Changing an antibody against a bacterial dehydratase

The surface this antibody covers is a patch of strands and adjoining loops, where leucine, isoleucine and proline side chains lie among charged ones. It belongs to 3-hydroxyacyl-[acyl-carrier-protein] dehydratase from Bacteroidota, an enzyme of fatty acid synthesis. All structures and all gains or losses in binding described here are computed, and none has been checked by experiment.

Target sequence: MKLNGDFYDLVASLPASAGVVYGFDVKLNPEHMIYKAHFPGYPVTPGVCLLQMAAELASIAENRLLEAHIVKNMKFTDVVSPERDTRLTFIFTSRVPVEGTGVKVQGEIIETGCPERVFSKFSLTLTDRNF

Starting antibody Fv: VH: EVQLLESGPGLVKPSQTLSLTCTVSGGSISFKYLSWSWIRQHPGKGLEWIGYIESDGNANYNPSLKSRVAMSVDTSKNQFSLTLSSVTAADTAVYYCARLDQLFLWFDIWGQGTLVTVSS VL: DIQMTQSPSSLSASVGDRVTIACRASQSIGNQLNWYQQKPGKAPKLLIYAFNVLQSGVPSRFSGSGSGTDFTLTISSVRPEDFATYFCQQYYQEPFTFGQGTKVDIK

Numbering runs sequentially along each chain. Antibody residues are marked heavy-chain or light-chain, and all others belong to the target.

At the start, heavy-chain F31, Y33 and L34 in CDR-H1 gather around P115, while heavy-chain K32 and Y33 make polar contacts with E108. In CDR-H3, heavy-chain R99 binds E116 and the backbone of G113, and heavy-chain L103 and F104 cover L14. Light-chain Y49 hydrogen bonds to D25 and R87. Each mutant is made from, and compared with, the best design so far, called the baseline.

Q: What comes of changing F to Q at heavy-chain position 31, together with Q to N at light-chain position 93?

A: The mutant scores above the starting design and becomes the baseline. Heavy-chain Q31 rests against P115 and E116 as the phenylalanine did, and light-chain position 93, in CDR-L3, has no lasting contact with the target in either form. A polar amide may be a better neighbour for the charged E116, but neither change can be credited alone.

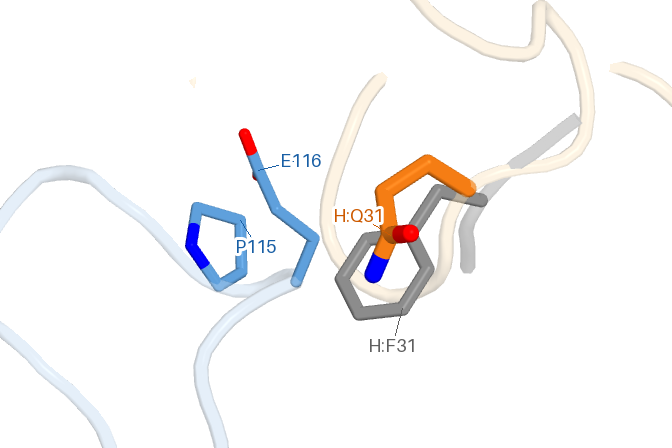
F to Q at heavy-chain position 31 beside P115 and E116, with the old side chain gray, the new one orange and target residues blue. The close-ups each come from a single predicted structure, whose polar contacts are dashed; only those that persist from model to model count as bonds in the text.

Q: How does Q to Y at heavy-chain position 31 fare?

A: It is predicted to be damaging, so the glutamine stays. The tyrosine keeps both contacts and even adds a hydrogen bond to the backbone of P115. The contacts do not explain the loss, though a bulky ring may suit this spot less than a flexible chain.

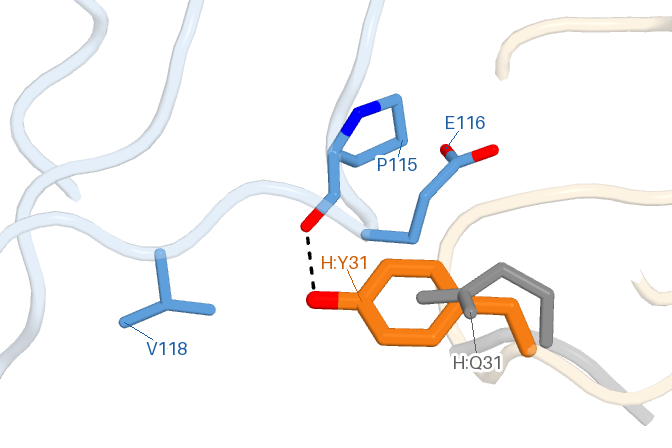
Q to Y at heavy-chain position 31, with P115, E116 and V118.

Q: What happens with Y to H at heavy-chain position 33?

A: This mutant scores far below the baseline. The tyrosine lies against I91, E108 and P115 and hydrogen bonds to E108, whereas with histidine the model finds no reliable placement. The smaller, more polar ring probably cannot span the same surface.

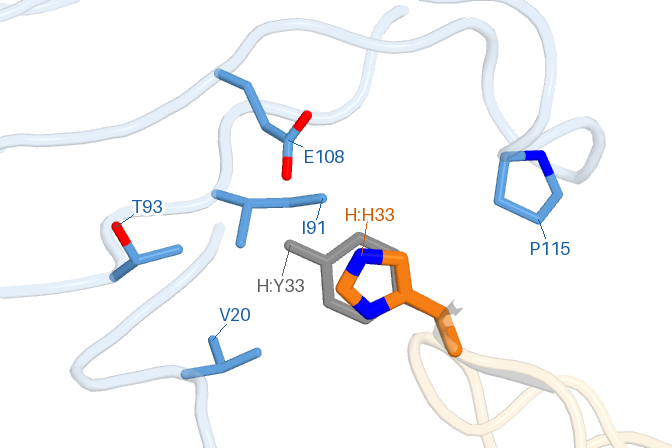
Y to H at heavy-chain position 33, laid onto the baseline's pose, with V20, I91, T93, E108 and P115.

Q: And L to N at position 34, next along the heavy chain?

A: The change is predicted to be damaging. Leucine sits against P115, while asparagine only grazes it. A proline ring offers a nonpolar face, which likely favors a hydrocarbon partner over an amide.

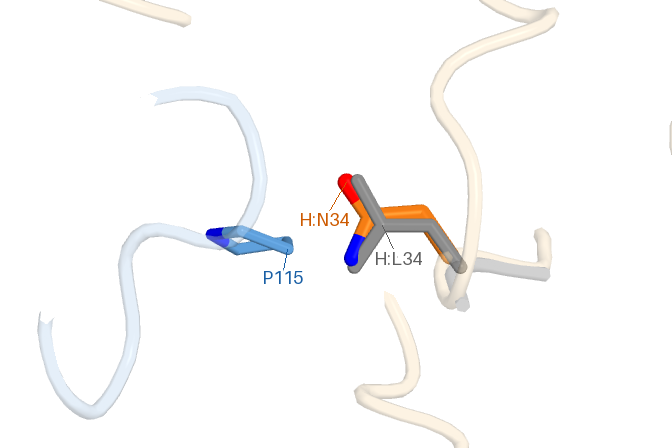
L to N at heavy-chain position 34, with P115.

Q: What is the effect of D to H at heavy-chain position 101, in CDR-H3?

A: It is predicted to be severely damaging. The aspartate makes only glancing contact with G113, yet the histidine mutant has no dependable pose. So small a contact cannot account for the result. The aspartate may help shape the loop, or the ring may not fit.

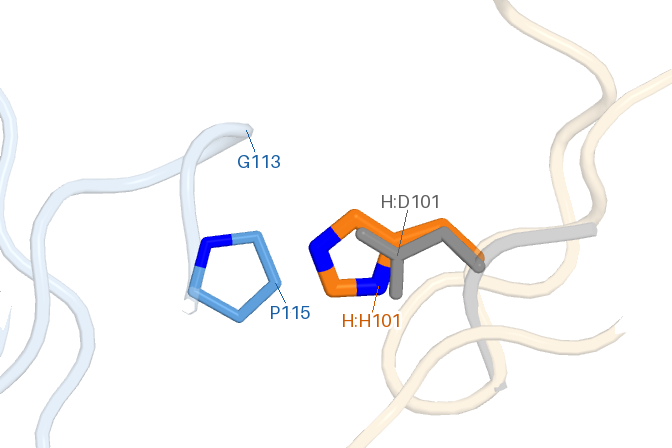
D to H at heavy-chain position 101, with G113 and P115.

Q: Where does L to M at heavy-chain position 103 leave the design?

A: It scores far below the baseline. Leucine nestles against L14 and I91, but with methionine the model cannot place the residue with confidence. Both side chains are nonpolar, so the branched shape of leucine may be what this patch needs.

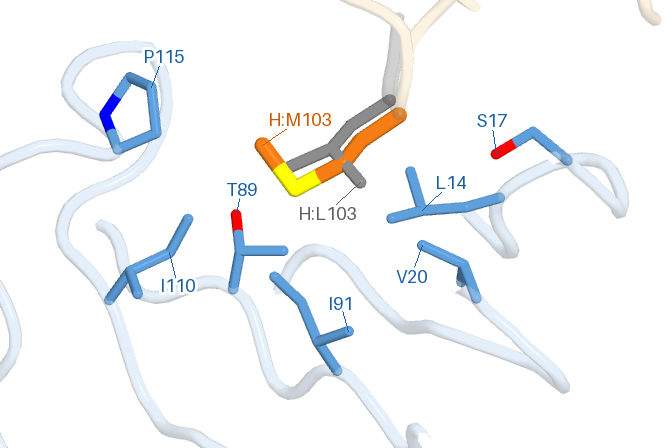
L to M at heavy-chain position 103, with nearby target residues including L14, I91 and I110.

Q: What does Q to K at light-chain position 55, in CDR-L2, do?

A: It is predicted to be advantageous and is carried forward into a new baseline. Neither residue keeps a steady hold on the target, so the contacts give no explanation. The added positive charge might act at a distance, since the site includes acidic residues such as D25.

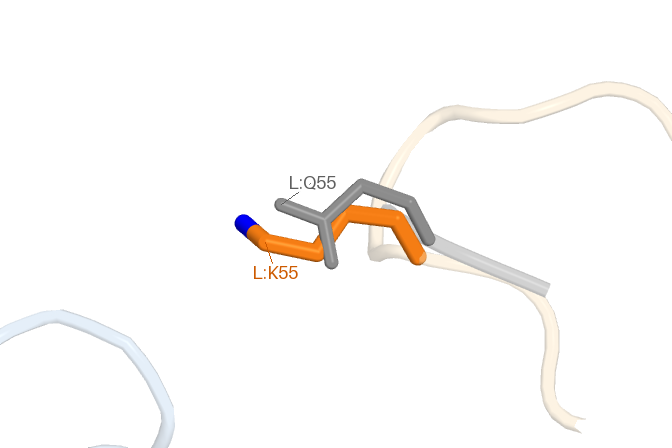
Q to K at light-chain position 55, with no target residue near enough to be drawn.

Q: How does the design respond to F to H at heavy-chain position 104?

A: The mutant scores above the baseline and replaces it. Phenylalanine touches L14, D25, T89 and T112. Histidine gives up the two threonines, keeps L14 and D25, and adds a hydrogen bond to D25. Meanwhile R87 trades its hydrogen bond with light-chain Y49 for one with the backbone of light-chain L54. The gain plausibly comes from giving the D25 carboxylate a polar partner while keeping a ring against L14.

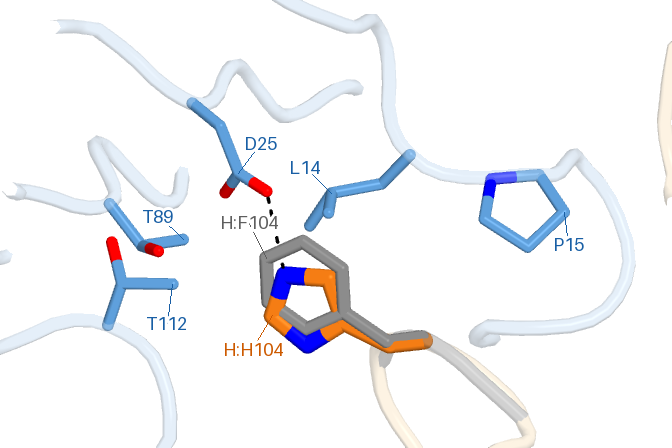
F to H at heavy-chain position 104, with L14, P15, D25, T89 and T112.

Q: What follows from Y to F at both light-chain positions 49 and 91?

A: Together they are predicted to be damaging. At position 49, in the framework, removing the hydroxyl removes the hydrogen bond to D25, and the ring only brushes D25 and R87. At position 91, in CDR-L3, close contact with P15 becomes marginal. The lost bond is a likely cause, but the two changes cannot be separated.

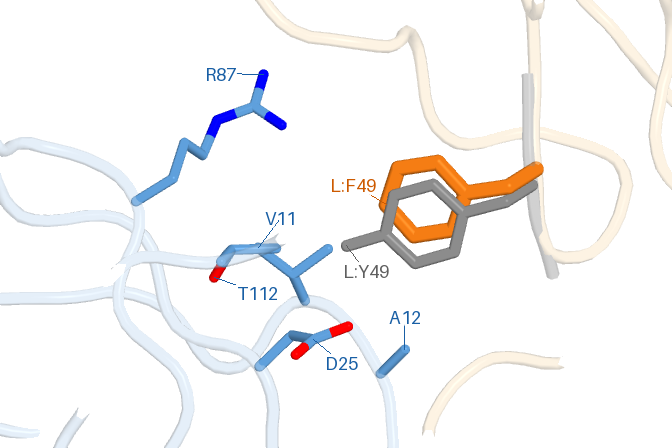
Y to F at light-chain position 49, with nearby target residues including D25 and R87.

Q: How do Q to T at heavy-chain position 31 and H to F at heavy-chain position 104 fare together?

A: The pair scores below the baseline. Threonine still touches P115 and E116, but lacks the hydrogen bond that glutamine makes to the P115 backbone in the current baseline. Phenylalanine regains T89 and T112 and loses the bond to D25. R87 returns to light-chain Y49, and heavy-chain R99 recovers a salt bridge with E116. The result agrees with the earlier preference for histidine, though the threonine may share the cost.

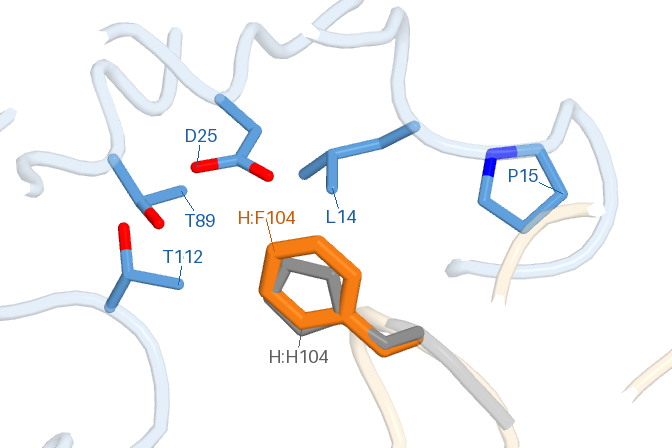
H to F at heavy-chain position 104, with L14, P15, D25, T89 and T112.

Q: What about Y to W at heavy-chain position 33, with S to L at light-chain position 56?

A: The combination is predicted to be tolerated, scoring about level, and the baseline stands. Tryptophan loses the hydrogen bond to E108 but still covers I91, E108 and P115, and extends to G19, V20 and T93. Light-chain L56 skims T86 and R87, where serine skimmed only R87, and heavy-chain L105 settles against P15. Broader packing may make up for the missing bond.

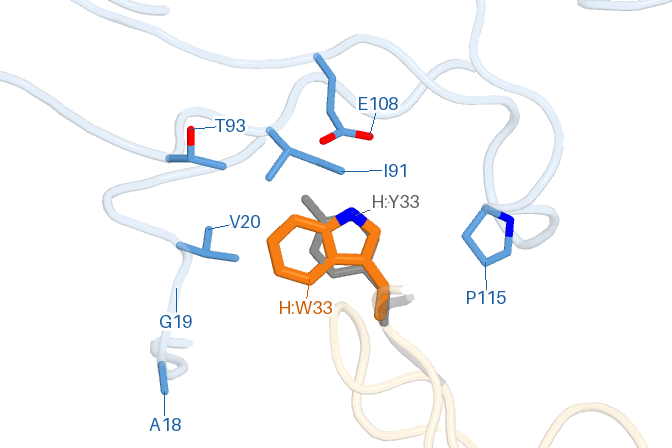
Y to W at heavy-chain position 33, with nearby target residues including V20, I91, T93, E108 and P115.

Q: What results from Y to S at heavy-chain position 33, with L to G at heavy-chain position 103?

A: The prediction is that they are severely damaging. Serine hardly reaches P115, and glycine keeps only faint contact around L14, so both residues let go of I91. Heavy-chain K32 also loses its salt bridge with E108, and heavy-chain R99 its bond to G113. New contacts form with E116, S17 and T89, but apparently cannot replace two large side chains.

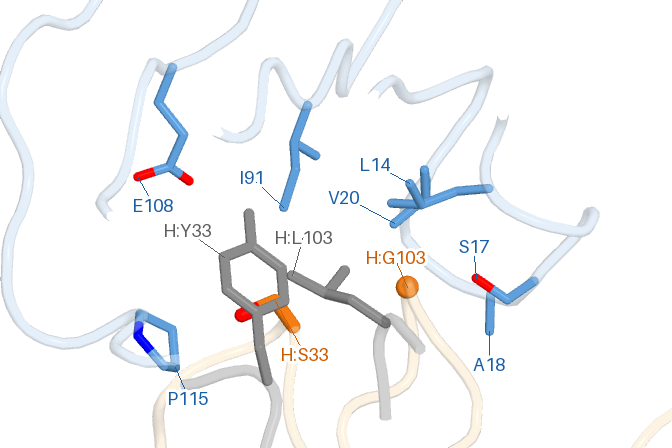
Y to S at heavy-chain position 33 and L to G at heavy-chain position 103, with nearby target residues including L14, I91, E108 and P115.

Q: How is L to R at heavy-chain position 105 received?

A: It scores about the same as the baseline and is not kept. Leucine has only light contact with P15 and S17, while arginine hydrogen bonds to the backbone of A16. The position probably lies at the rim of the interface, where a charged side chain can stay in water.

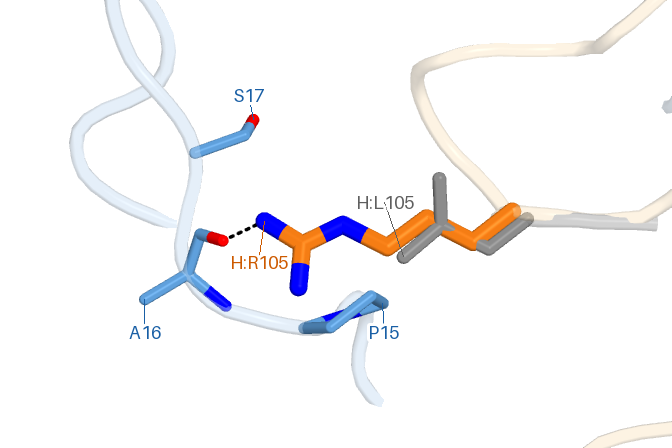
L to R at heavy-chain position 105, with P15, A16 and S17.

Q: What does L to Q at light-chain position 54 bring?

A: It is predicted to be tolerated, with no gain, so leucine remains. Both residues hydrogen bond to R87 through their backbone, which likely explains why swapping the side chain matters so little.

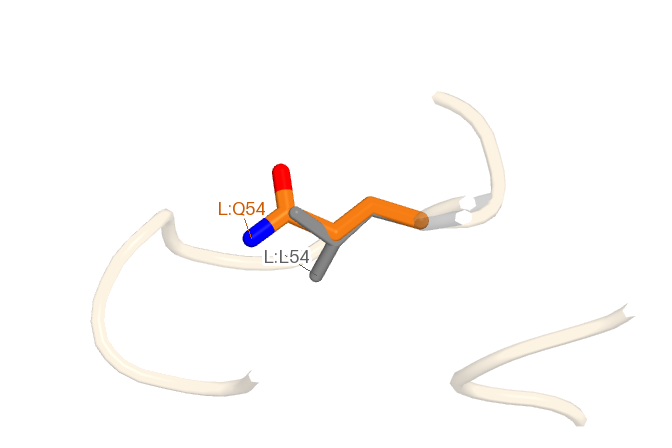
L to Q at light-chain position 54, with no target residue near enough to be drawn.

Q: How does Y to L at heavy-chain position 33 compare?

A: This mutant scores below the baseline. Leucine keeps P115 but loses I91 and E108, including the hydrogen bond. Other contacts go too: heavy-chain Q31 with the P115 backbone, heavy-chain L103 with L14, and light-chain Y91 with P15. Taken with the histidine, serine and tryptophan mutants, this suggests that a large aromatic ring here helps seat the whole interface.

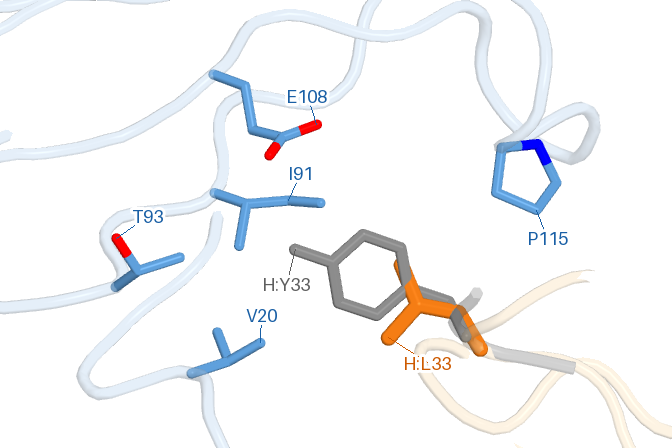
Y to L at heavy-chain position 33, with V20, I91, T93, E108 and P115.

Q: What happens when L to A at heavy-chain position 34 is combined with Y to L at light-chain position 49?

A: The mutant scores far below the baseline. Alanine no longer holds P115, and the new leucine loses both the packing and the hydrogen bond that tyrosine made with D25. Heavy-chain R99 shifts from the G113 backbone to a salt bridge with E116. Two separate parts of the interface are weakened at once, and the share of each is unknown.

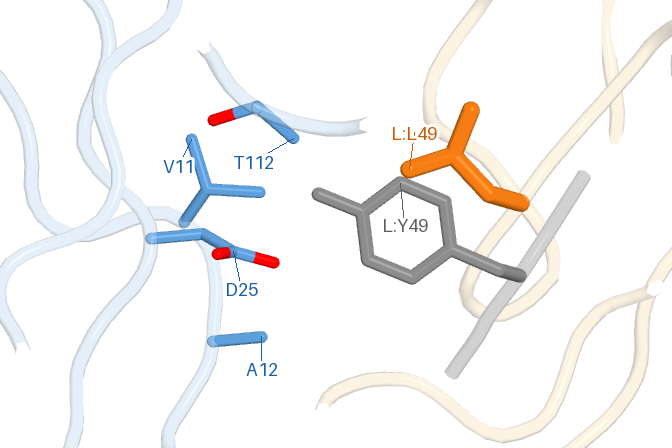
Y to L at light-chain position 49, with V11, A12, D25 and T112.

Q: What is the outcome of L to I at heavy-chain position 34?

A: It is predicted to be tolerated, scoring level with the baseline, which stays as it is. Isoleucine lies against P115 just as leucine does. Unlike asparagine and alanine, it supplies the same nonpolar bulk, which seems to matter more here than the exact branching.

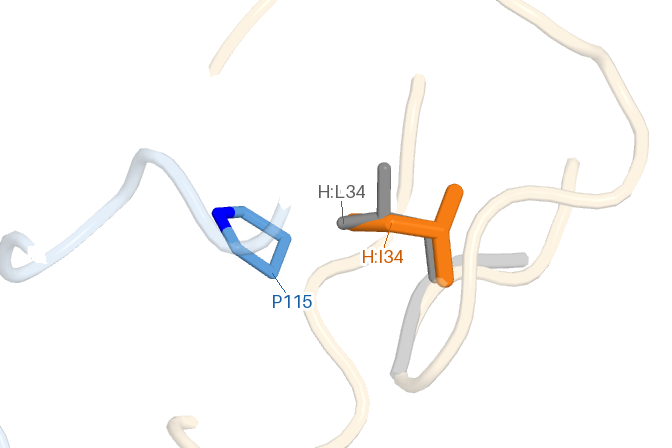
L to I at heavy-chain position 34, with P115.

The best design overall carries four changes: F to Q at position 31 and F to H at position 104 of the heavy chain, and Q to K at position 55 and Q to N at position 93 of the light chain. It scores far above the starting design, and its interface is modelled with confidence.

Final antibody Fv: VH: EVQLLESGPGLVKPSQTLSLTCTVSGGSISQKYLSWSWIRQHPGKGLEWIGYIESDGNANYNPSLKSRVAMSVDTSKNQFSLTLSSVTAADTAVYYCARLDQLHLWFDIWGQGTLVTVSS VL: DIQMTQSPSSLSASVGDRVTIACRASQSIGNQLNWYQQKPGKAPKLLIYAFNVLKSGVPSRFSGSGSGTDFTLTISSVRPEDFATYFCQQYYNEPFTFGQGTKVDIK

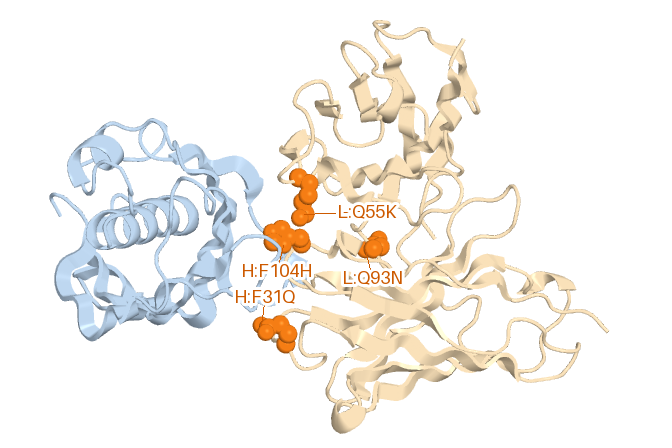
The whole final complex, with the target pale blue, the antibody pale orange and the side chains that differ from the start as orange spheres.

For this target, the predictions favor a nonpolar core over L14, I91 and P115, with polar partners for E108 and D25. Heavy-chain position 33 needs a large aromatic, tyrosine or possibly tryptophan. Heavy-chain position 103 does best with leucine, and heavy-chain position 34 with leucine or isoleucine. Heavy-chain K32 pairs with E108 in the best design, though it was never varied. At D25, the predictions favor hydrogen bond donors: histidine at heavy-chain position 104 and, less certainly, tyrosine at light-chain position 49, which was only changed in pairs.

Around the edges, glutamine is preferred to tyrosine at heavy-chain position 31, and lysine to glutamine at light-chain position 55, while heavy-chain position 105 and light-chain position 54 leave some freedom. The predictions advise against shrinking the core side chains or making them polar, against removing the donors to D25, and against histidine in place of heavy-chain D101 or methionine in place of heavy-chain L103.